User: The target is 2-amino-4-hydroxy-6-hydroxymethyldihydropteridine pyrophosphokinase from an unclassified Lysobacter.

Target sequence: MQDVYVGFGGNLGDVAATFDAALSELLAESDARFISGSFLYRSPPWGGVAQPDYLNAVVHLQSARSAQSLLQLMLSIEKRHGRDRNTEVRWGARTLDLDLLLYGDSEIDEDHLQVPHPRVLARAFVVIPLLDIADSQLRVNGVTLRDAAETHSGAIIEKLPRQIQPESKHEADSTT

Starting minibinder: MTKEEKILKLMEKIKPEFKKKAKGKPVEEAHKEMKKLFDKYAPEYGVENFDEFDDALMDEFFH

Predicted complex (target, then binder):
Amino acid sequence: MQDVYVGFGGNLGDVAATFDAALSELLAESDARFISGSFLYRSPPWGGVAQPDYLNAVVHLQSARSAQSLLQLMLSIEKRHGRDRNTEVRWGARTLDLDLLLYGDSEIDEDHLQVPHPRVLARAFVVIPLLDIADSQLRVNGVTLRDAAETHSGAIIEKLPRQIQPESKHEADSTT
Amino acid sequence: MTKEEKILKLMEKIKPEFKKKAKGKPVEEAHKEMKKLFDKYAPEYGVENFDEFDDALMDEFFH
């Protein structure tokens, strides 16, 4: 069993509901244990480009699946939520992005998989929600999350009063 | 400097001018402005491949 942290992002559709649904799919299909989910955070698109604000969150789960197997599942889940429309525009709004942020204590650097990414701590939309659920003294790429967060004190990012959580079975049963 | 370090320095150079030129523009027009700014500044920073730069930009900022 590995401690796995997964990043969630999006800015198209009912993003918060999509996060919860995608988390439920990820847990069920990876046979993973849900440990905790961060609050949702809102940030503006880079450069002031005319598109909706982004929402981001991070989840801590435990899984016995390999990092490569989790990546393939996450790509499949993205497609189910509208990622593969055949006509995605470069920089266009997305319904769902899933990122494998941390996989135990491993350092993985393969053609299509870098975990942790060398610049993961440079991303406020990763570090800030990760601090909701991980130990502030956790070291990533030789730096604590606390010290990384100090570098993001000027980031334009807003904590929302909602946490990512698995989708409720009652809602899933109500119509079909 | 590594390729990654060169790309990051180029991003820092371009960012203020991009914010001015792309403010409020549709994403397709903003992307065209980025290509123009890349062509203008990339030689000075030794960055040759726009697709690599654009991929790094997406990874950093379009999540």

All structures and binding changes here are computed predictions, not measurements.

The first mutant is Glu60Asp. Binder Glu60 forms salt bridges with target Arg119 and Arg123. Claim: this mutant and the starting design bind about equally. True or false?

Model: True, they are predicted to bind about equally. Asp60 keeps both salt bridges, so the shorter acid apparently reaches far enough. The starting design remains the running best.

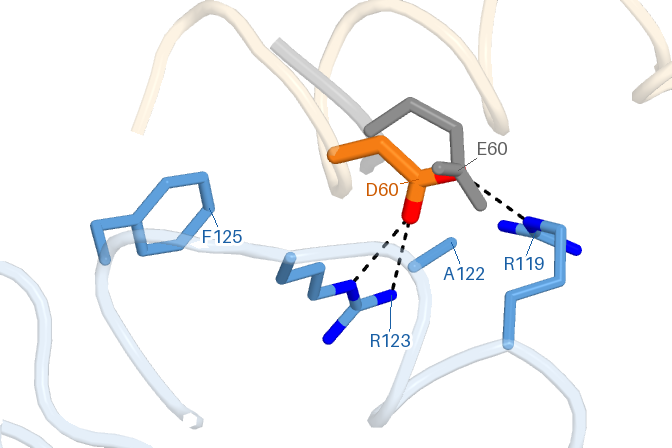
Glu60Asp beside target Arg119 and Arg123, with the old side chain gray, the new one orange and target residues blue. Throughout, dashed lines are the polar contacts of just the one model drawn; the text counts only contacts that most of the models share.

User: Binder Asp54 forms a salt bridge with target Arg90 and a hydrogen bond to Trp91, while binder His63 contacts target Asn56, Asp99 and Phe125. Can I order Asp54Gln/His63Leu without worrying about losing binding?

Model: No, binding is expected to drop. The mutant cannot be placed reliably, so its contacts are unknown. Losing polar interactions at either position could be responsible.

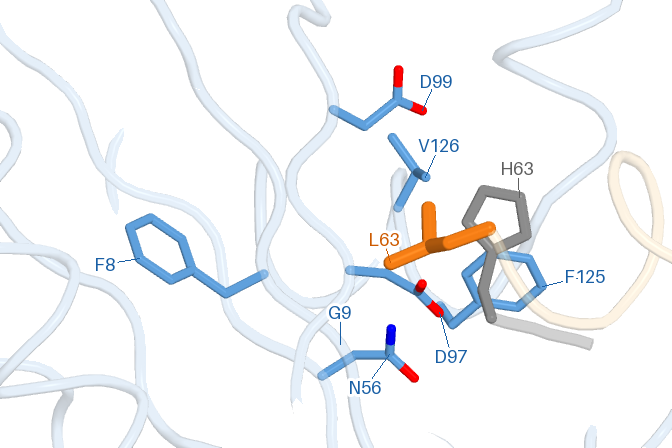
His63Leu with target Asn56, Asp99 and Phe125.

User: Binder Leu8 rests against target Arg119, and binder Phe62 against target Trp46, Tyr54 and Trp91. Tell me what Leu8Phe/Phe62Leu does to affinity.

Model: It leaves predicted affinity about unchanged. Phe8 still meets Arg119, although binder Glu4 no longer does, and Leu62 only grazes Tyr54 and Trp91. Either the ring at 62 is dispensable or Phe8 compensates.

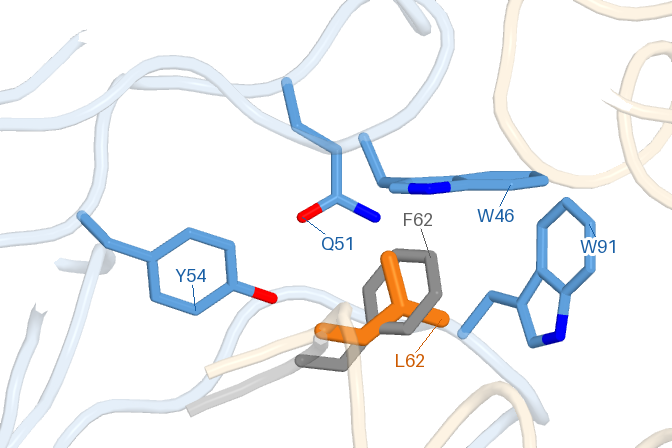
Phe62Leu with target Trp46, Tyr54 and Trp91.

User: Glu60Met removes the binder acid that pairs with target Arg119 and Arg123. Claim: this mutant and the running best bind about equally. True or false?

Model: False; the mutant is predicted to bind better and becomes the running best. Met60 lies against target Arg119 and Ala122. Binder Asp59 gains contact with target His117, while binder Glu4 loses Arg119. Nonpolar packing along the arginine's stem may be worth more here than the salt bridges.

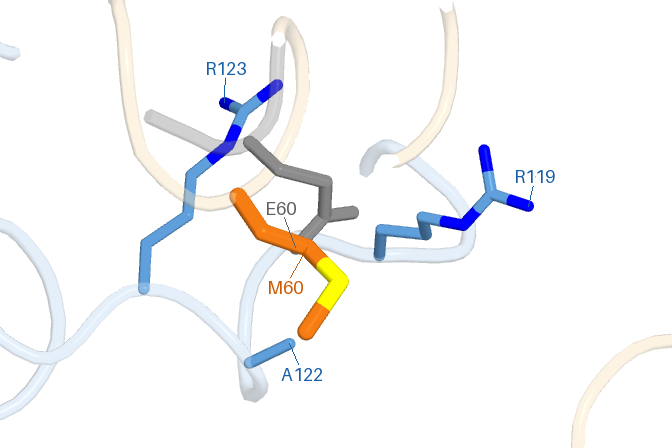
Glu60Met with target Arg119, Ala122 and Arg123.

User: Binder Asp55 pairs with target Arg90, and binder Phe62 now touches target Trp46 and Trp91. Can I order Asp55Met/Phe62Trp without risking binding?

Model: No, modelled binding falls. Met55 finds no lasting partner, and binder Met60 loses target Ala122. Trp62 keeps both tryptophans, adding target Val49 and a hydrogen bond to the Trp91 backbone. The lost salt bridge or the bulkier ring may outweigh those additions.

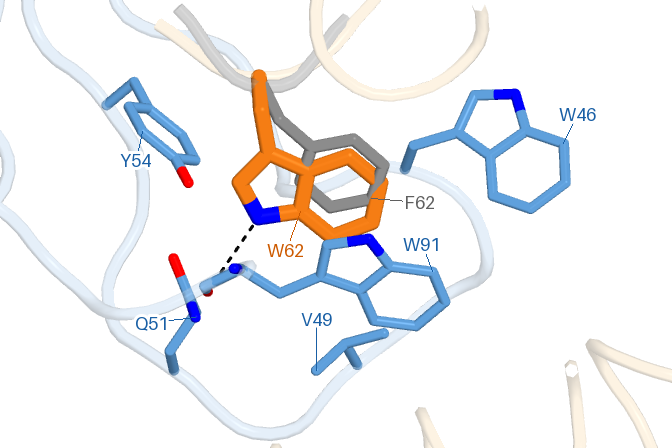
Phe62Trp with target Trp46, Val49 and Trp91.

User: Binder His63 sits against target Phe125. Tell me what His63Gln does to affinity.

Model: Computed affinity stays about level, so His63 is kept. Gln63 touches target Tyr54 and Phe125 and hydrogen-bonds to Asn56 and, through its own backbone, Arg94. These bonds may merely repay the cost of shedding water.

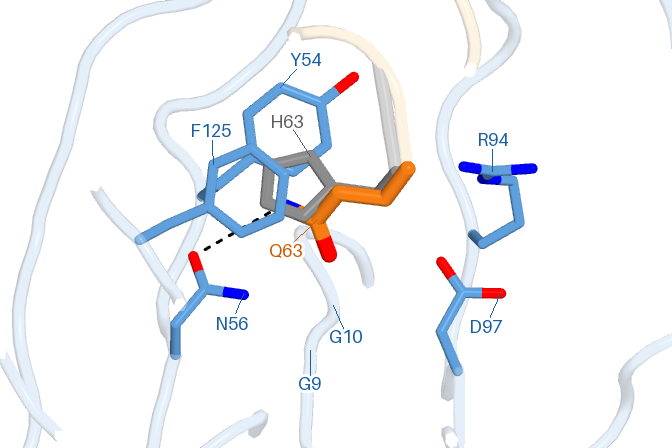
His63Gln with target Tyr54, Asn56, Arg94 and Phe125.

User: Asp54Ala removes the binder carboxylate that engages target Arg90 and Trp91. Claim: this mutant binds about as well as the running best. True or false?

Model: False; it is predicted to bind worse, and no trustworthy bound arrangement emerges. Alanine's side chain can supply neither the salt bridge nor the hydrogen bond, which suggests that Asp54 anchors the binder to this target loop.

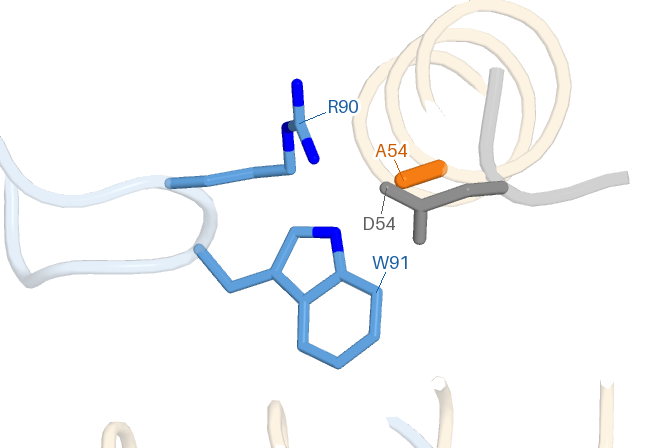
Asp54Ala with target Arg90 and Trp91.

User: Binder Lys15 leans on target Trp46, and binder Met58 on target Arg90 and Trp91. Can I order Lys15Glu/Met58Glu without losing binding?

Model: Yes, binding is expected to hold steady, though the running best stays as it is. Glu15 touches and hydrogen-bonds to Trp46. Glu58 forms salt bridges with target Arg90 and Arg94 and a hydrogen bond to the Trp91 backbone. Losses elsewhere may cancel this: binder Asp59 stops packing against target His117 and Arg119, and binder Met60 leaves target Ala122.

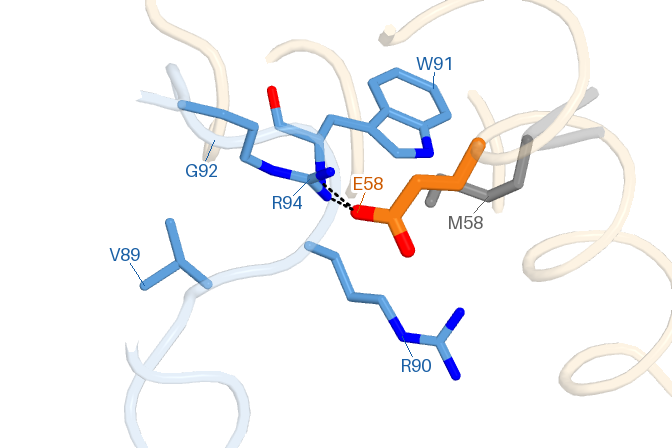
Met58Glu with target Arg90, Trp91 and Arg94.

User: Binder Lys25 shares a backbone hydrogen bond with target Ala50, and binder His31 lies against target Arg90 and Trp91. Tell me what Lys25Tyr/His31Glu does to affinity.

Model: It lowers predicted affinity, and the mutant's placement is too uncertain to read contacts. Losing the histidine ring's packing is a plausible cause, but Tyr25 could contribute.

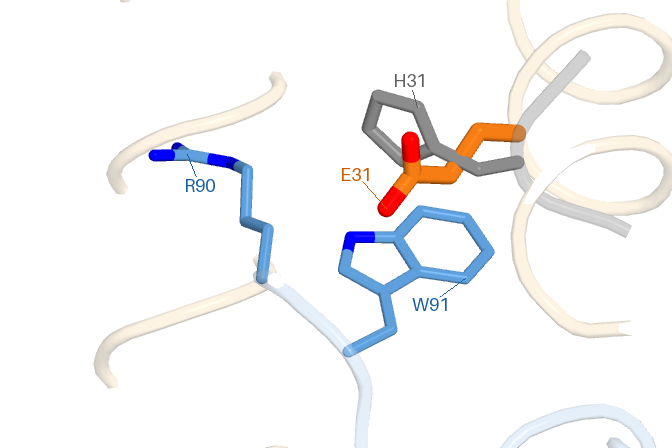
His31Glu with target Arg90 and Trp91.

User: Binder Phe61 and Phe62 both touch target Trp46, and Phe62 also meets Trp91. Claim: Phe61Tyr/Phe62Met and the running best bind about equally. True or false?

Model: True, the predictions are about equal. Both new residues keep that packing. The binder backbone at 62 and 63 gains hydrogen bonds to target Arg94, and at 62 to Tyr54, while some contacts with target Ala50, Arg90 and His117 disappear. Methionine seems an adequate nonpolar substitute in this pair.

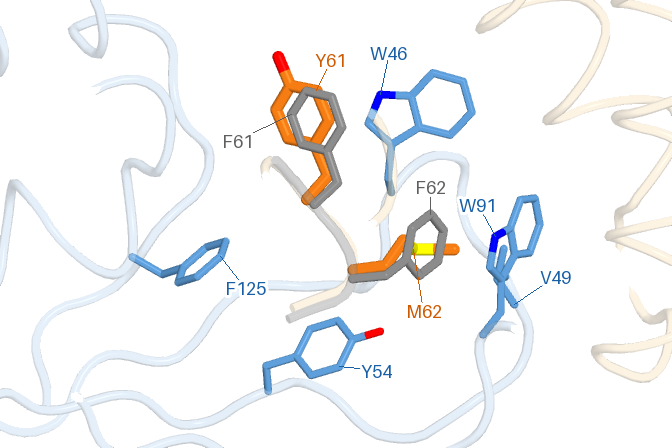
Phe61Tyr/Phe62Met with target Trp46, Tyr54 and Trp91.

User: Binder Lys15 contacts target Trp46, while binder Lys23 just brushes target Gly48. Can I order Lys15Arg/Lys23Val without worrying about binding?

Model: No, binding is predicted to weaken. Arg15 still meets Trp46 and Val23 still brushes Gly48, so the contacts do not explain the drop.

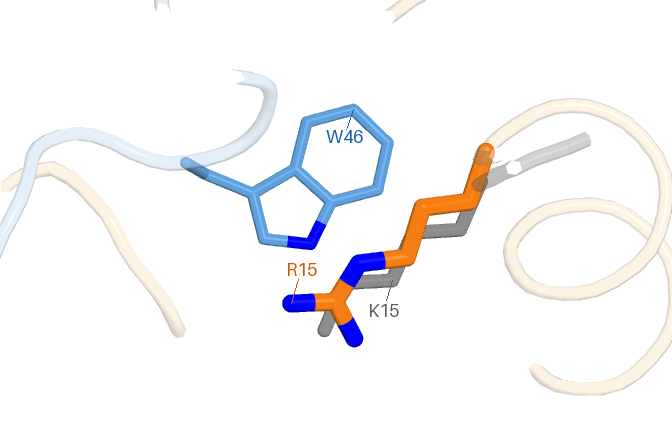
Lys15Arg with target Trp46.

User: His31Asn replaces the binder ring lying against target Arg90 and Trp91. Tell me what it does to affinity.

Model: It lowers computed affinity and leaves the binder's position uncertain. This single mutation points to His31 itself, whose ring probably offers packing that neither asparagine nor the earlier glutamate reproduces.

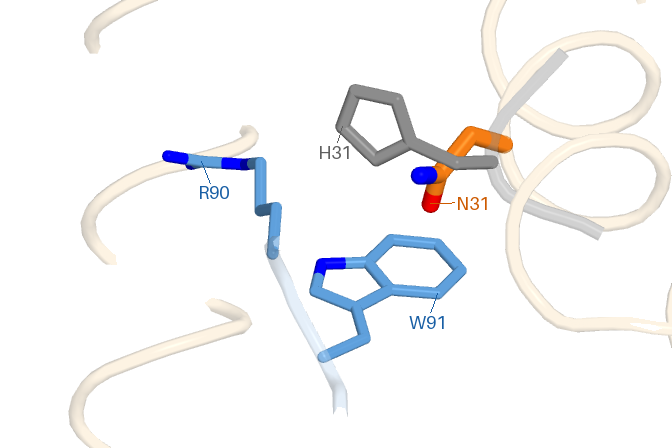
His31Asn with target Arg90 and Trp91.

User: Binder Lys15 touches target Trp46, and binder Phe18 sits among target Trp46, Gly47, Val49 and Trp91. Claim: Lys15Glu/Phe18Trp and the running best bind about equally. True or false?

Model: False; modelled binding improves, and both mutations are carried forward. Glu15 adds a hydrogen bond to Trp46, and Trp18 keeps the old ring's partners. Binder Glu28 gains target Val89, while binder Met60 loses target Ala122. The larger ring may fill this nonpolar patch better, though neither mutation is tested alone.

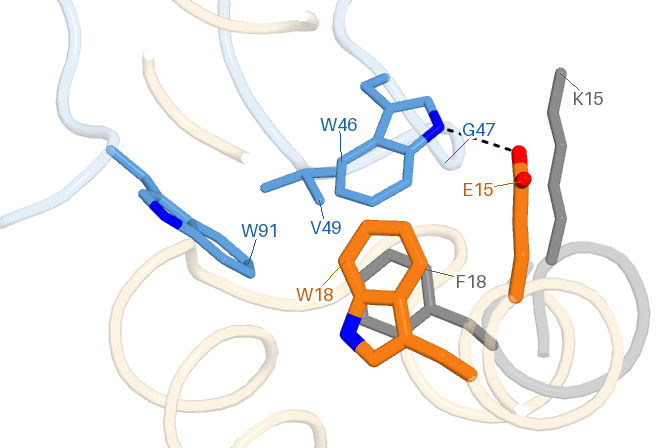
Lys15Glu/Phe18Trp with target Trp46, Gly47, Val49 and Trp91.

User: Binder Met34 and Leu57 each press against target Trp46 and Trp91. Can I order Met34Val/Leu57Val without losing binding?

Model: No, binding is expected to fall sharply. Val57 keeps both tryptophans, but Val34 reaches only Trp91. Contacts with target Gly92 and His117 also go, although Ala122 returns. The short valines probably leave gaps, and their branching suits helices poorly.

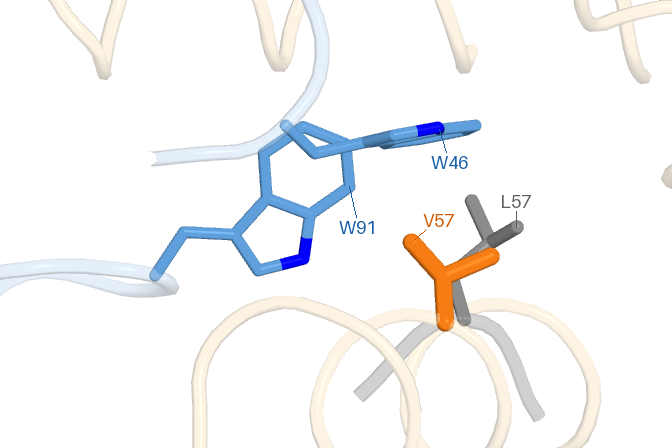
Leu57Val with target Trp46 and Trp91.

User: Binder Glu15 hydrogen-bonds to target Trp46, and binder Gly24 bonds backbone to backbone with target Gly48. Tell me what Glu15Ala/Gly24Phe does to affinity.

Model: It reduces predicted affinity. Phe24 keeps the backbone bond, but Ala15 hardly reaches Trp46 and, among other shifts, binder Met60 loses target Arg119. The cause could be the lost grip on Trp46, strain in a loop deprived of glycine, or both.

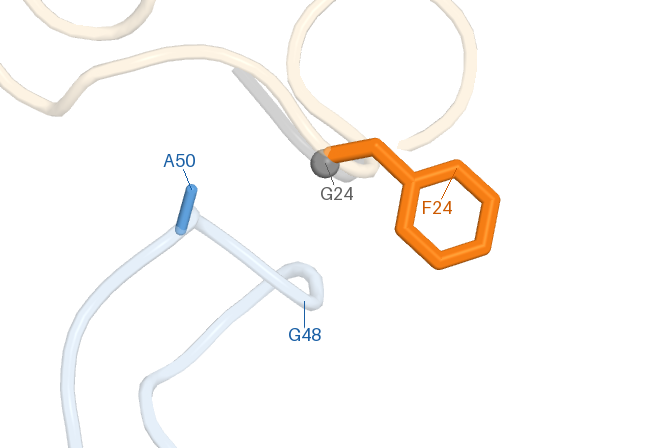
Gly24Phe with target Gly48 and Ala50.

User: Binder Ala56 only skims target Arg119, and binder Met58 rests on target Arg90 and Trp91. Claim: Ala56Phe/Met58Glu and the running best bind about equally. True or false?

Model: False; the mutant is predicted to bind better and becomes the running best. Phe56 lies against Arg119. Glu58 forms salt bridges with target Arg90 and Arg94, touches Trp91 and hydrogen-bonds to its backbone. Target Ala122 is regained, while contacts with Gly92 and His117 go, as does a salt bridge from binder Glu4 to Arg119. Ring packing and charge pairing may both help, but Met58Glu brings no net gain in its earlier pairing, so the credit is unresolved.

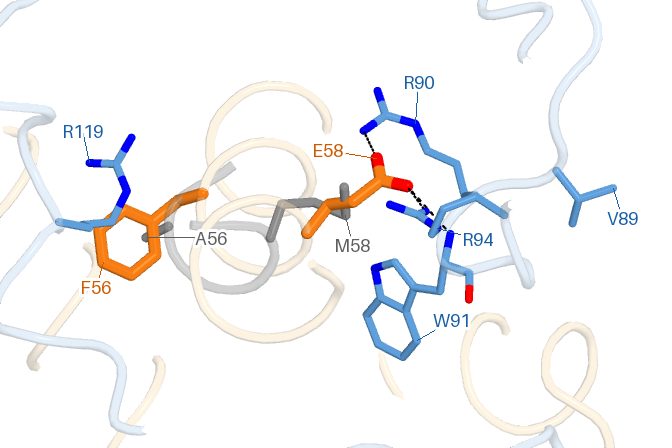
Ala56Phe/Met58Glu with target Arg90, Trp91, Arg94 and Arg119.

User: Binder Met34 touches target Trp46 and Trp91, and binder Asp59 forms salt bridges with target Arg119 and Arg123. Can I order Met34Glu/Asp59Asn without risking binding?

Model: No, a large loss is predicted, with no dependable picture of the complex. Putting a charge against the tryptophans and removing one beside the arginines could each be costly.

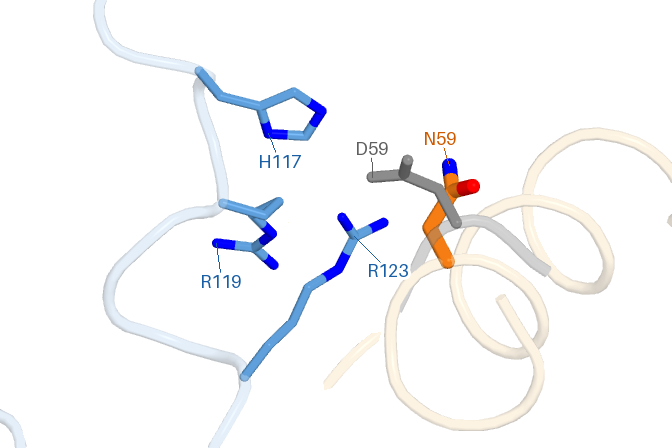
Asp59Asn with target His117, Arg119 and Arg123.

User: Binder Leu57 and Phe62 both contact target Trp46 and Trp91, and the Phe62 backbone bonds to target Arg94. Tell me what Leu57Tyr/Phe62Trp does to affinity.

Model: It lowers computed affinity greatly. Both residues keep the tryptophans, Tyr57 hydrogen-bonds to Trp46, and Trp62 reaches target Val49. However, the Arg94 bond goes, and Trp46 loses its hydrogen bond with binder Glu15 and its packing with binder Met34. The bigger rings probably crowd an already filled space.

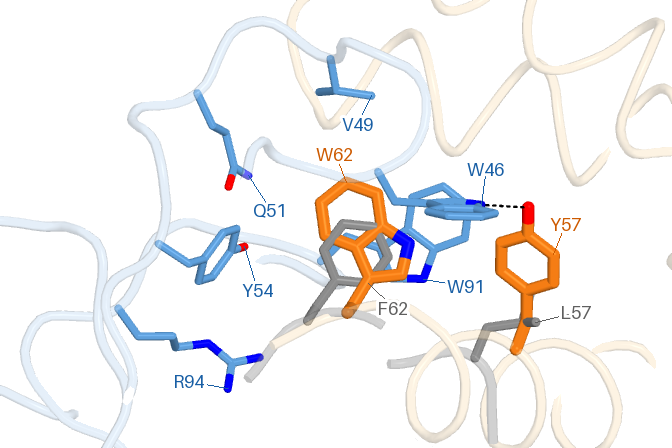
Leu57Tyr/Phe62Trp with target Trp46, Val49, Trp91 and Arg94.

User: Binder Ala42 and Phe50 make no consistent contact with the target. Claim: Ala42Gly/Phe50Trp and the running best bind about equally. True or false?

Model: False; predicted binding improves, making this the running best. Neither new residue steadily touches the target, but binder Met11 now meets target Trp46. A subtle repacking of the binder's helices is possible, though the contacts do not establish a cause.

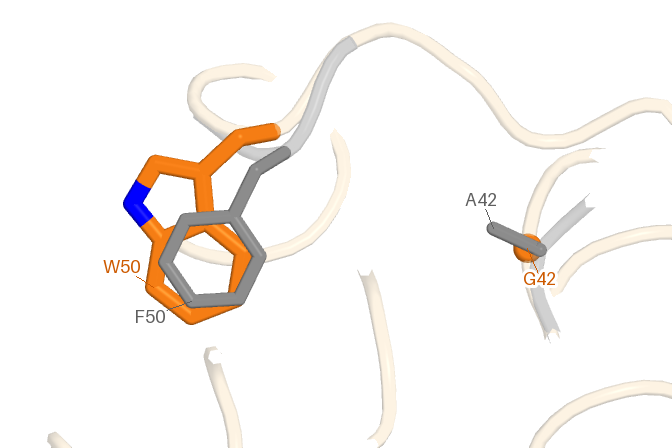
Ala42Gly/Phe50Trp, with no target residue close enough to be drawn.

User: Which design is best overall, and what does this target want from a binder?

Model: The best carries Lys15Glu/Phe18Trp/Ala42Gly/Phe50Trp/Ala56Phe/Met58Glu/Glu60Met. It is predicted to bind far better than the start, with a confidently modelled interface.

Final sequence: MTKEEKILKLMEKIEPEWKKKAKGKPVEEAHKEMKKLFDKYGPEYGVENWDEFDDFLEDMFFH

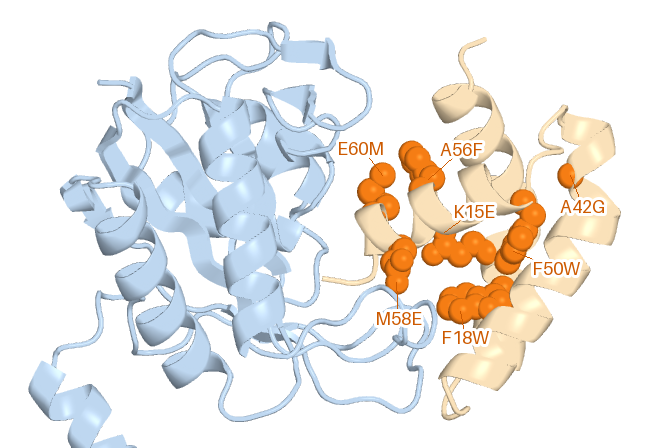
The final complex, with the target pale blue, the binder pale orange and side chains that differ from the start as orange spheres.

The predictions favor a snug, mostly nonpolar cradle for target Trp46 and Trp91, built from binder Trp18, Met34, Leu57, Phe61 and Phe62, with Glu15 hydrogen-bonding to Trp46. Alongside it, the binder backbone at 24 and 25 pairs with target Gly48 and Ala50.

At the target loop bearing Arg90 and Arg94, they favor binder acids at 54, 55 and 58 and a histidine at 31, with single mutations supporting Asp54 and His31 most directly. Around target Arg119, Ala122 and Arg123, they favor a mixture: binder Asp59 for charge pairing, and Phe56 and Met60 for packing. Methionine outperforms both acids at 60 despite the neighboring arginines.

They argue against replacing binder Asp54 or His31. On the less direct evidence of paired mutations, they also disfavor a short or charged residue at 34, valine or tyrosine at 57, loss of the acid at 59, and tryptophan at 62, where the smaller leucine and methionine appear tolerated.